User: The target is a bacterial pyridoxamine 5'-phosphate oxidase family protein.

Target sequence: MATWAEFAHDDPDLAERARALLYRSGSGEALLATVRGETPPRIHPIAVAVIDDGLYAFILPSPKLTDLEGDGRFALHSYPDPRVPHELQIRGRVRRVDPNKQAALAKTWPFDVGSSPAFEFLIENLVIGVRADRQSWPPRYSSWPRRRNLS

Starting binder: RSEEEMLRRFERFFLAYMEMLEFYGEDDPDYQEMMELYEELQEAIEEGASVSELLQILYKFFQ

Predicted starting complex, target first:
């Protein structure tokens, strides 16, 4: 798994496109899927930010916090916009941000997050689907890590 | 994008999500938390909170 910075270093063009999809509404936003043992996953709206070397979120005390602390597996999906038929999905695991880094992130965050815990999203894989227009199907897909069948 | 547009978008999304959570029942912790947020938002509206203040409250939905 990789930090956002490691992903962006390896494929800067795809990282720029992924960031644009996370920020398509004017701020970093996504749908977050979390898991808890054998129960079905839950989906939550979430605010995210790409800051320096990572992709982060602040999480209030909530069932999603329990999921992330107990398991840490996630999926993020860009908000759908039928006028711009592009989609992003990221899958991986979270890790808790240490208190000093958390405090630094809070100072740059667009809203007051108080002392809520922060998590970093570590990327296992990422996919962007692009359609030329709303009528086009299937999407053209780009993925990270790249597929290994290039012979 | 104006704060008013952002507030309308956040509010629409929040209300749709609450409606979905009703299927889990009133005892579901997510539903209970969203109801607390809804009540906080309604109190702020009654007190004449600004668009920026309402956005700050509603942003908790995304945390």
């Amino acid at each position: 798994m990789a930090t956002w910075a490691e992903f962006a270093h390896d494929d800067p063009d795809l990282a720029e496109r992924a960031r644009a999809l996370l920020y398509r509404s004017g701020s970093g936003e996504a749908l977050l899927a979390t898991v808890r043992g054998e129960t079905p996953p839950r989906i939550h709206p979430i605010a995210v930010a790409v800051i320096d070397d990572g992709l982060y979120a602040f999480i209030l005390p909530s069932p999603k916090l329990t999921d992330l602390e107990g398991d840490g597996r996630f999926a993020l999906h860009s908000y759908p916009d039928p006028r711009v038929p592009h989609e992003l999905q990221i899958r991986g695991r979270v890790r808790r941000v240490d208190p000093n880094k958390q405090a630094a992130l809070a100072k740059t965050w667009p809203f007051d997050v108080g002392s809520s815990p922060a998590f970093e999203f570590l990327i296992e894989n990422l996919v962007i689907g692009v359609r030329a227009d709303r009528q086009s199907w299937p999407p053209r897909y780009s993925s990270w890590p790249r597929r290994r069948n290039l012979s | 994008r104006s704060e008013e547009e952002m507030l309308r978008r956040f509010e629409r999304f929040f209300l749709a999500y609450m409606e979905m959570l009703e299927f889990y029942g009133e005892d579901d912790p997510d539903y209970q938390e969203m109801m607390e947020l809804y009540e906080e938002l309604q109190e702020a509206i009654e007190e004449g909170a600004s668009v920026s203040e309402l956005l700050q409250i509603l942003y908790k939905f995304f945390q």

Reply: All structures and binding outcomes here are predictions from modeled complexes, not measurements.

User: Is the R1P/F61Y mutant a poorer binder than the starting design?

Reply: Yes, it is predicted to be poorer. The binder's N-terminal Arg1 grazes target Ser25, and Phe61 in helix 3 rests on target Pro45. The mutant has no reliable docked position, so contacts cannot explain the loss.

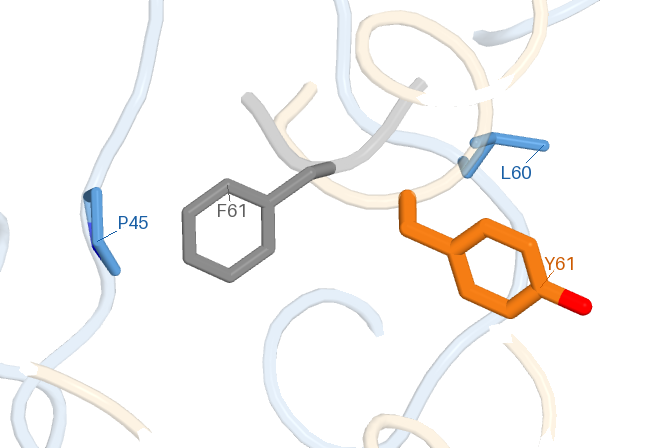
F61Y near target Pro45 and Leu60, with the old side chain gray, the new one orange and target residues blue. In every panel, a dashed line is a polar contact in that particular model; the text follows the consensus of the predictions, so the two can differ.

User: Does R9V/F62W improve binding?

Reply: No, a regression is predicted. Arg9 in helix 1 bonds to target Ser25 and Glu29, while Phe62 in helix 3 lies against target Pro45, Ile46, Ala47 and Tyr79. Lost charge or added bulk could be responsible, but the mutant's placement is uncertain.

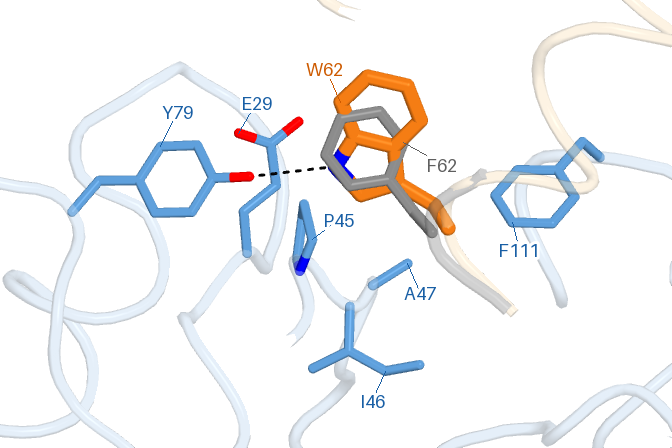
F62W with target Pro45, Ile46, Ala47 and Tyr79.

User: Will F10Y/Q56F let the binder engage more strongly?

Reply: No, less strongly in the prediction. Phe10 in helix 1 only brushes target Glu29. Gln56 in helix 3 touches target Phe111 and Asp112, hydrogen-bonding to the latter's backbone. No dependable complex emerges, and the starting design stays.

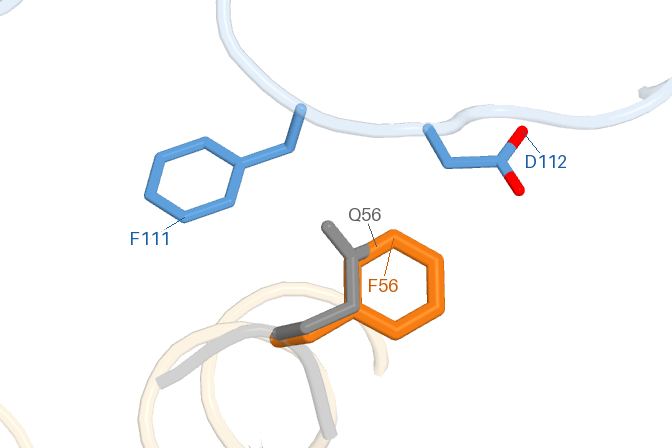
Q56F laid onto the earlier design's pose, beside target Phe111 and Asp112.

User: Quick check on E33W: gain, loss or wash?

Reply: A large predicted gain. Glu33 in helix 2 touches only target Ser62. Tryptophan covers Ser62 and Pro63 and hydrogen-bonds to the backbone of Pro61, so this target segment seems to suit a broad ring carrying a donor. Binder Asp30 also gains a salt bridge to target Arg36, though Arg9 and Gln56 shed some contacts. E33W is carried forward.

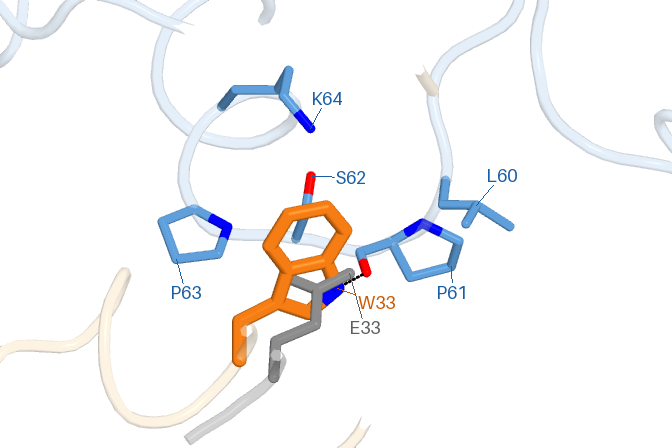
E33W with target Pro61, Ser62 and Pro63.

User: True or false: F61Y alone strengthens the best design so far.

Reply: False; predicted binding weakens. Phenylalanine sits against target Pro45, whereas tyrosine hardly reaches it. The added hydroxyl probably fits this nonpolar contact poorly.

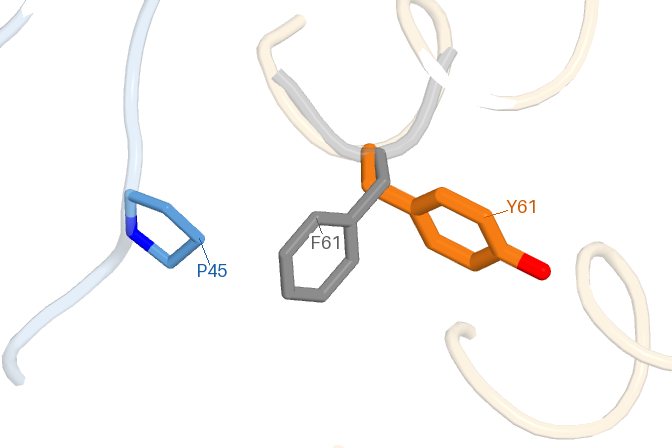
F61Y beside target Pro45.

User: Does Y17T undermine what the binder already does well?

Reply: Yes, severely, according to the prediction. Tyr17 in helix 1 leans on target Pro45 and hydrogen-bonds to the backbone of Ile43. Threonine, apparently too short, holds neither contact, and binder Asp30 loses target Arg36.

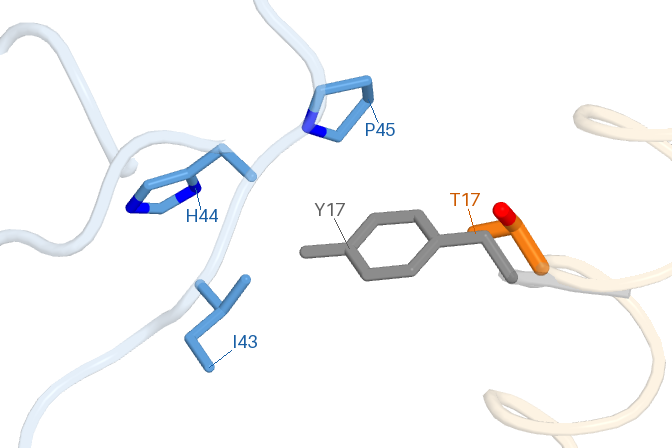
Y17T with target Ile43, His44 and Pro45.

User: Is Y17K a poorer binder than the best design so far?

Reply: Yes, it is predicted to be poorer, though less so than Y17T. Lysine is long enough to keep the bond to target Ile43 but loses the Pro45 packing. Salt bridges from binder Asp28 to target Arg42 and from Asp30 to Arg36 also disappear.

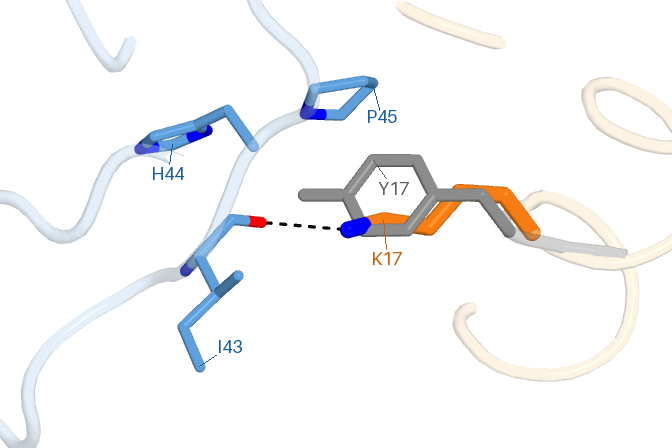
Y17K with target Ile43, His44 and Pro45.

User: Does Y24G represent an improvement?

Reply: No, a predicted regression. Tyr24 in helix 1 only skims target Arg42. Glycine loses that touch, and the binder's Asp30 bridge to target Arg36 goes too. Glycine's flexibility may also loosen the helix.

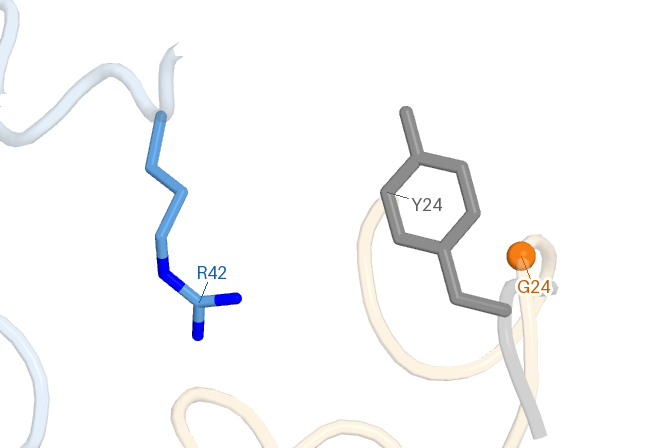
Y24G beside target Arg42.

User: Will R9A/D30M give a stronger grip?

Reply: No, a weaker one is expected. Ala9 cannot pair with target Glu29. In helix 2, Met30 lies against target Arg42, His44 and Pro63 but gives up aspartate's salt bridges to Arg36 and Arg42. Binder Tyr17 also loses its hydrogen bond. Packing seems a poor substitute for charge pairing, though the replacements' effects cannot be separated.

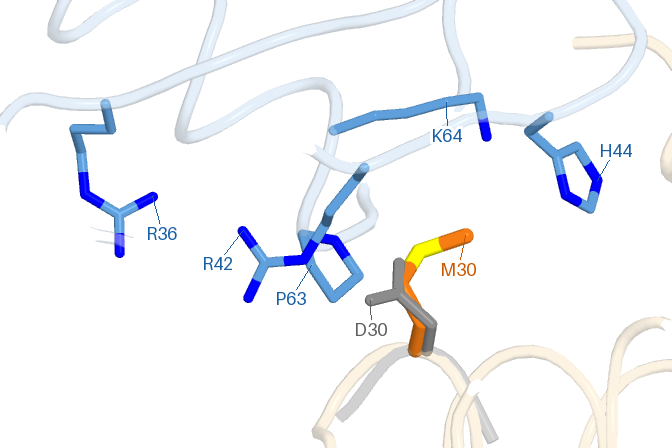
D30M with target Arg36, Arg42, His44 and Pro63.

User: Y17D/D28E: gain, loss or wash?

Reply: A large predicted loss. Asp17 removes the ring that meets target Pro45, and Glu28 lengthens the loop residue paired with target Arg42. The mutant cannot be placed confidently, but the earlier results make position 17 a likely contributor.

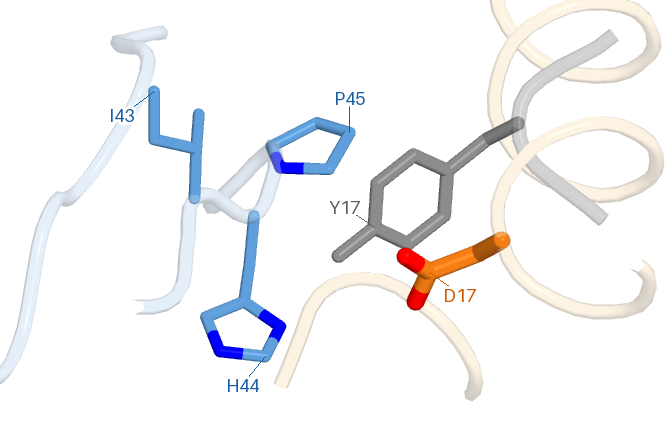
Y17D with target Ile43, His44 and Pro45.

User: True or false: M6R/F13I strengthens binding.

Reply: True, predicted binding improves. In helix 1, Met6 has no lasting contact by now, and Arg6 just grazes target Phe111. Phe13 touches target Tyr79, while Ile13 reaches both Tyr79 and Pro45, suggesting that a compact branched group fits well. Binder Tyr59 also regains contacts with target Ala47 and Trp109. Both replacements are kept, with the credit unresolved.

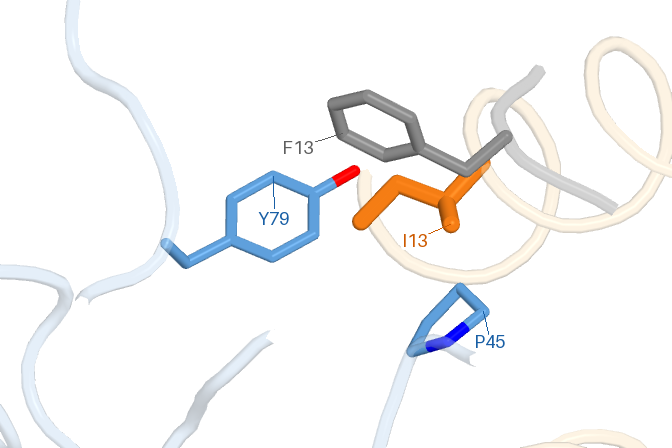
F13I with target Pro45 and Tyr79.

User: Does R6A/Q56F undermine the best design so far?

Reply: No, it keeps pace in the prediction. Ala6 settles against target Phe111. Phe56 still touches target Asp112 but loses glutamine's backbone hydrogen bond and Phe111 contact. These changes may offset each other, and the pair is not adopted.

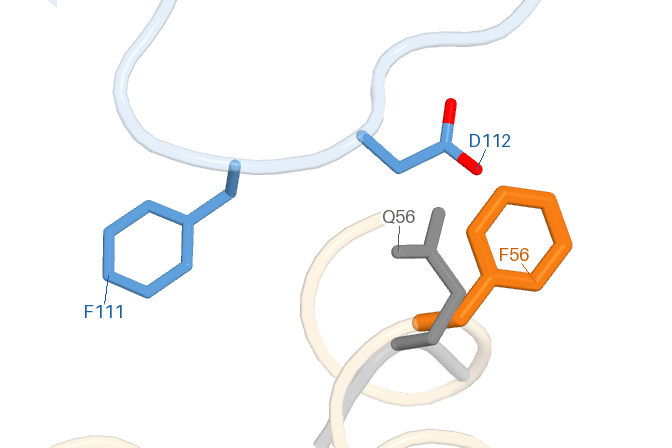
Q56F with target Phe111 and Asp112.

User: Is Y17F/Q56E a poorer binder?

Reply: Yes, predicted to be far poorer, with no trustworthy binding position. Phe17 lacks tyrosine's hydroxyl, and Glu56 would bring a negative charge near target Asp112. Either could hurt.

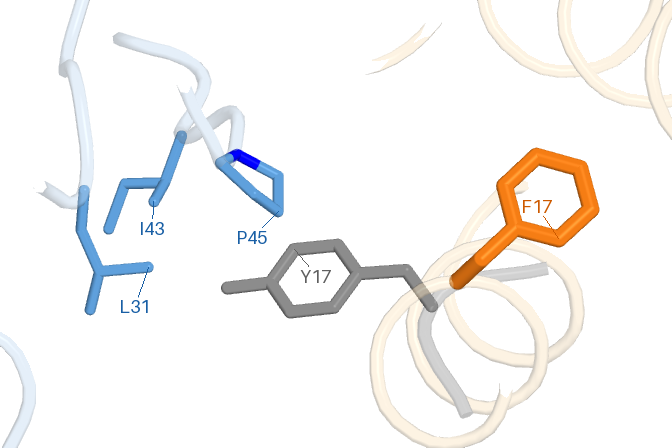
Y17F with target Leu31, Ile43 and Pro45.

User: Does D30E/F62Y improve binding?

Reply: No, a large regression is predicted. Glu30 keeps target Arg42 and bonds to His44 but loses Arg36. Tyr62 retains the backbone hydrogen bond to target Ala47 but no longer packs against it, and binder Tyr59 loses its Ala47 packing and Trp109 bond. Even conservative enlargements may disturb the fit.

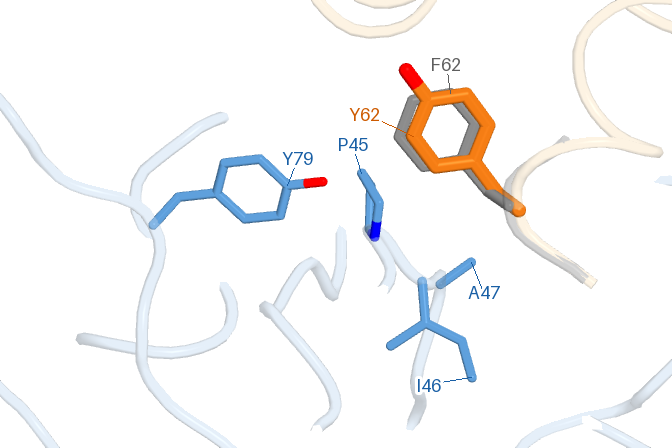
F62Y with target Pro45, Ile46, Ala47 and Tyr79.

User: Will R1M/Q63M let the binder engage more strongly?

Reply: Yes, more strongly in the prediction. Met1 only brushes target Ser25. At the C-terminus, Met63 keeps glutamine's Leu60 contact and backbone bond to Lys64 while adding Phe58 and Val113, a nonpolar target patch that plausibly suits methionine. Binder Arg6 also now bonds to target Ser25 and Glu29. Both replacements carry forward, though neither is isolated.

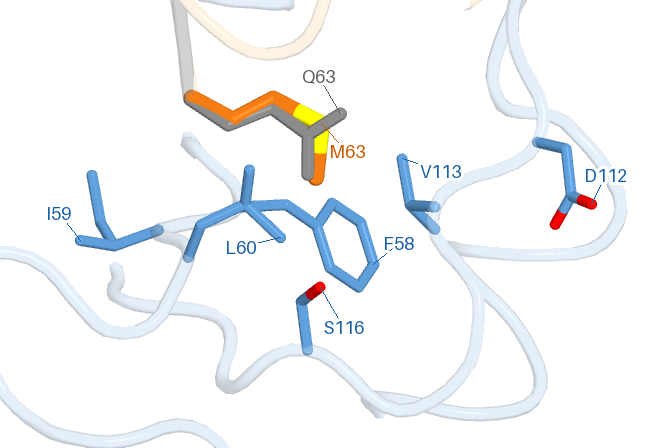
Q63M with target Phe58, Leu60 and Val113.

User: Y17L: gain, loss or wash?

Reply: A large computed loss. Leucine keeps the packing on target Pro45 but cannot hydrogen-bond to Ile43, and binder Arg6 loses target Ser25 and Glu29. Together with the lysine result, this suggests position 17 needs both a donor and packing.

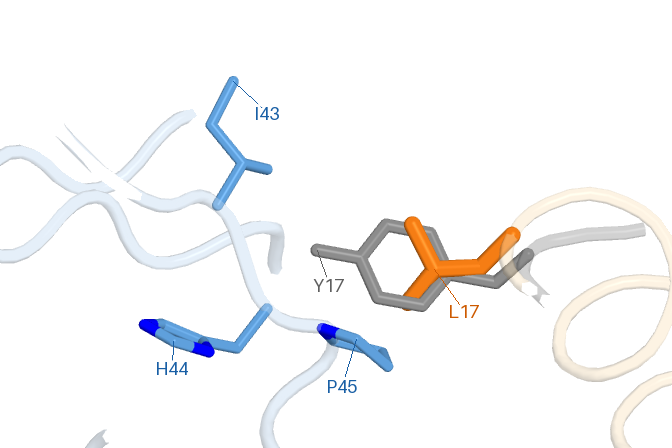
Y17L with target Ile43, His44 and Pro45.

User: True or false: I13S/L55Y strengthens binding.

Reply: False; predicted binding gets much weaker. Ser13 hydrogen-bonds to target Tyr79 but gives up isoleucine's packing there and on Pro45. In helix 3, Tyr55 loses leucine's contact with target Phe111. Binder Arg6's bonds vanish too. The new hydrogen bond apparently cannot repay these losses.

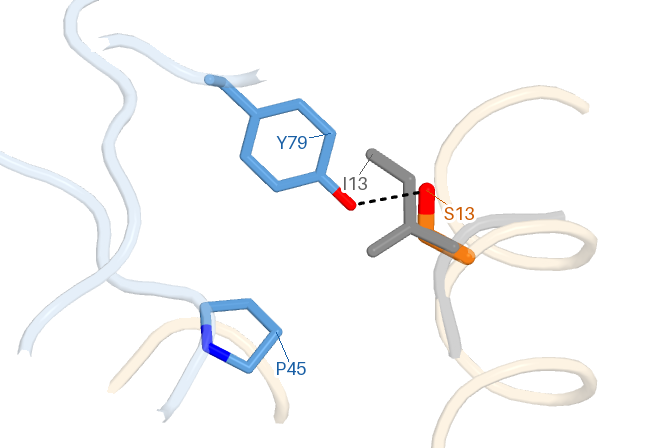
I13S with target Pro45 and Tyr79.

User: Does D30I/M63L undermine the best design so far?

Reply: Yes, the prediction falls sharply. Leu63 keeps methionine's contacts, whereas Ile30 still touches target Arg42 and Pro63 but forms no salt bridges. Binder Trp33 and Arg6 also lose hydrogen bonds. The missing charge is the likelier cause, although the replacements come together.

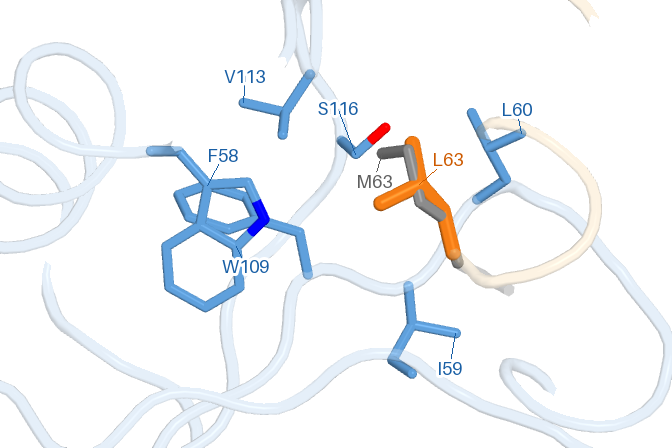
M63L with target Phe58, Leu60 and Val113.

User: Which design is best overall, and what does this target want?

Reply: The best carries R1M/M6R/F13I/E33W/Q63M, with a confidently modeled interface and far better predicted binding than the start.

Final binder: MSEEERLRRFERIFLAYMEMLEFYGEDDPDYQWMMELYEELQEAIEEGASVSELLQILYKFFM

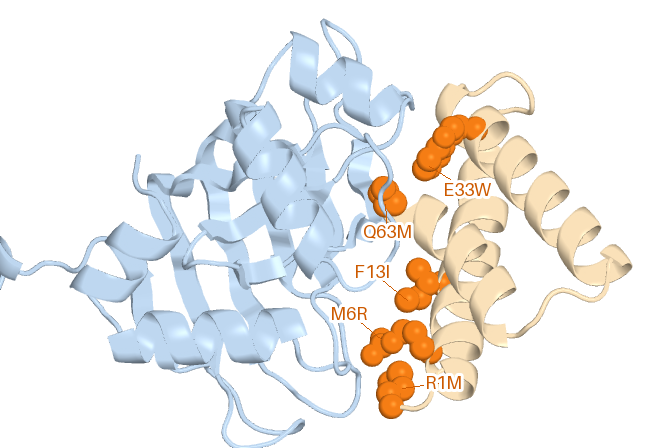
The final complex, with the target pale blue, the binder pale orange and side chains that differ from the start as orange spheres.

The predictions favor nonpolar packing around target Pro45 from binder Ile13, Phe61 and Phe62, joined by Tyr17, which also bonds to the target's Ile43 backbone. Trp33, the clearest single gain, supplies a ring and a donor for target Pro61 to Pro63.

The favored design also places Leu55 and Tyr59 against target Phe111, and Met63 against target Phe58, Leu60 and Val113. Its charges are complementary: binder Asp28 and Asp30 face target Arg42, with Asp30 also reaching Arg36, while binder Arg6 and Arg9 face target Glu29.

The predictions argue against replacing Tyr17, putting tyrosine at 61 or putting glycine at 24. Less certainly, because the evidence comes from paired replacements, they disfavor changing Asp30, enlarging Phe62, removing Arg9's charge, or trading nonpolar packing at 13 and 55 for hydroxyl-bearing side chains.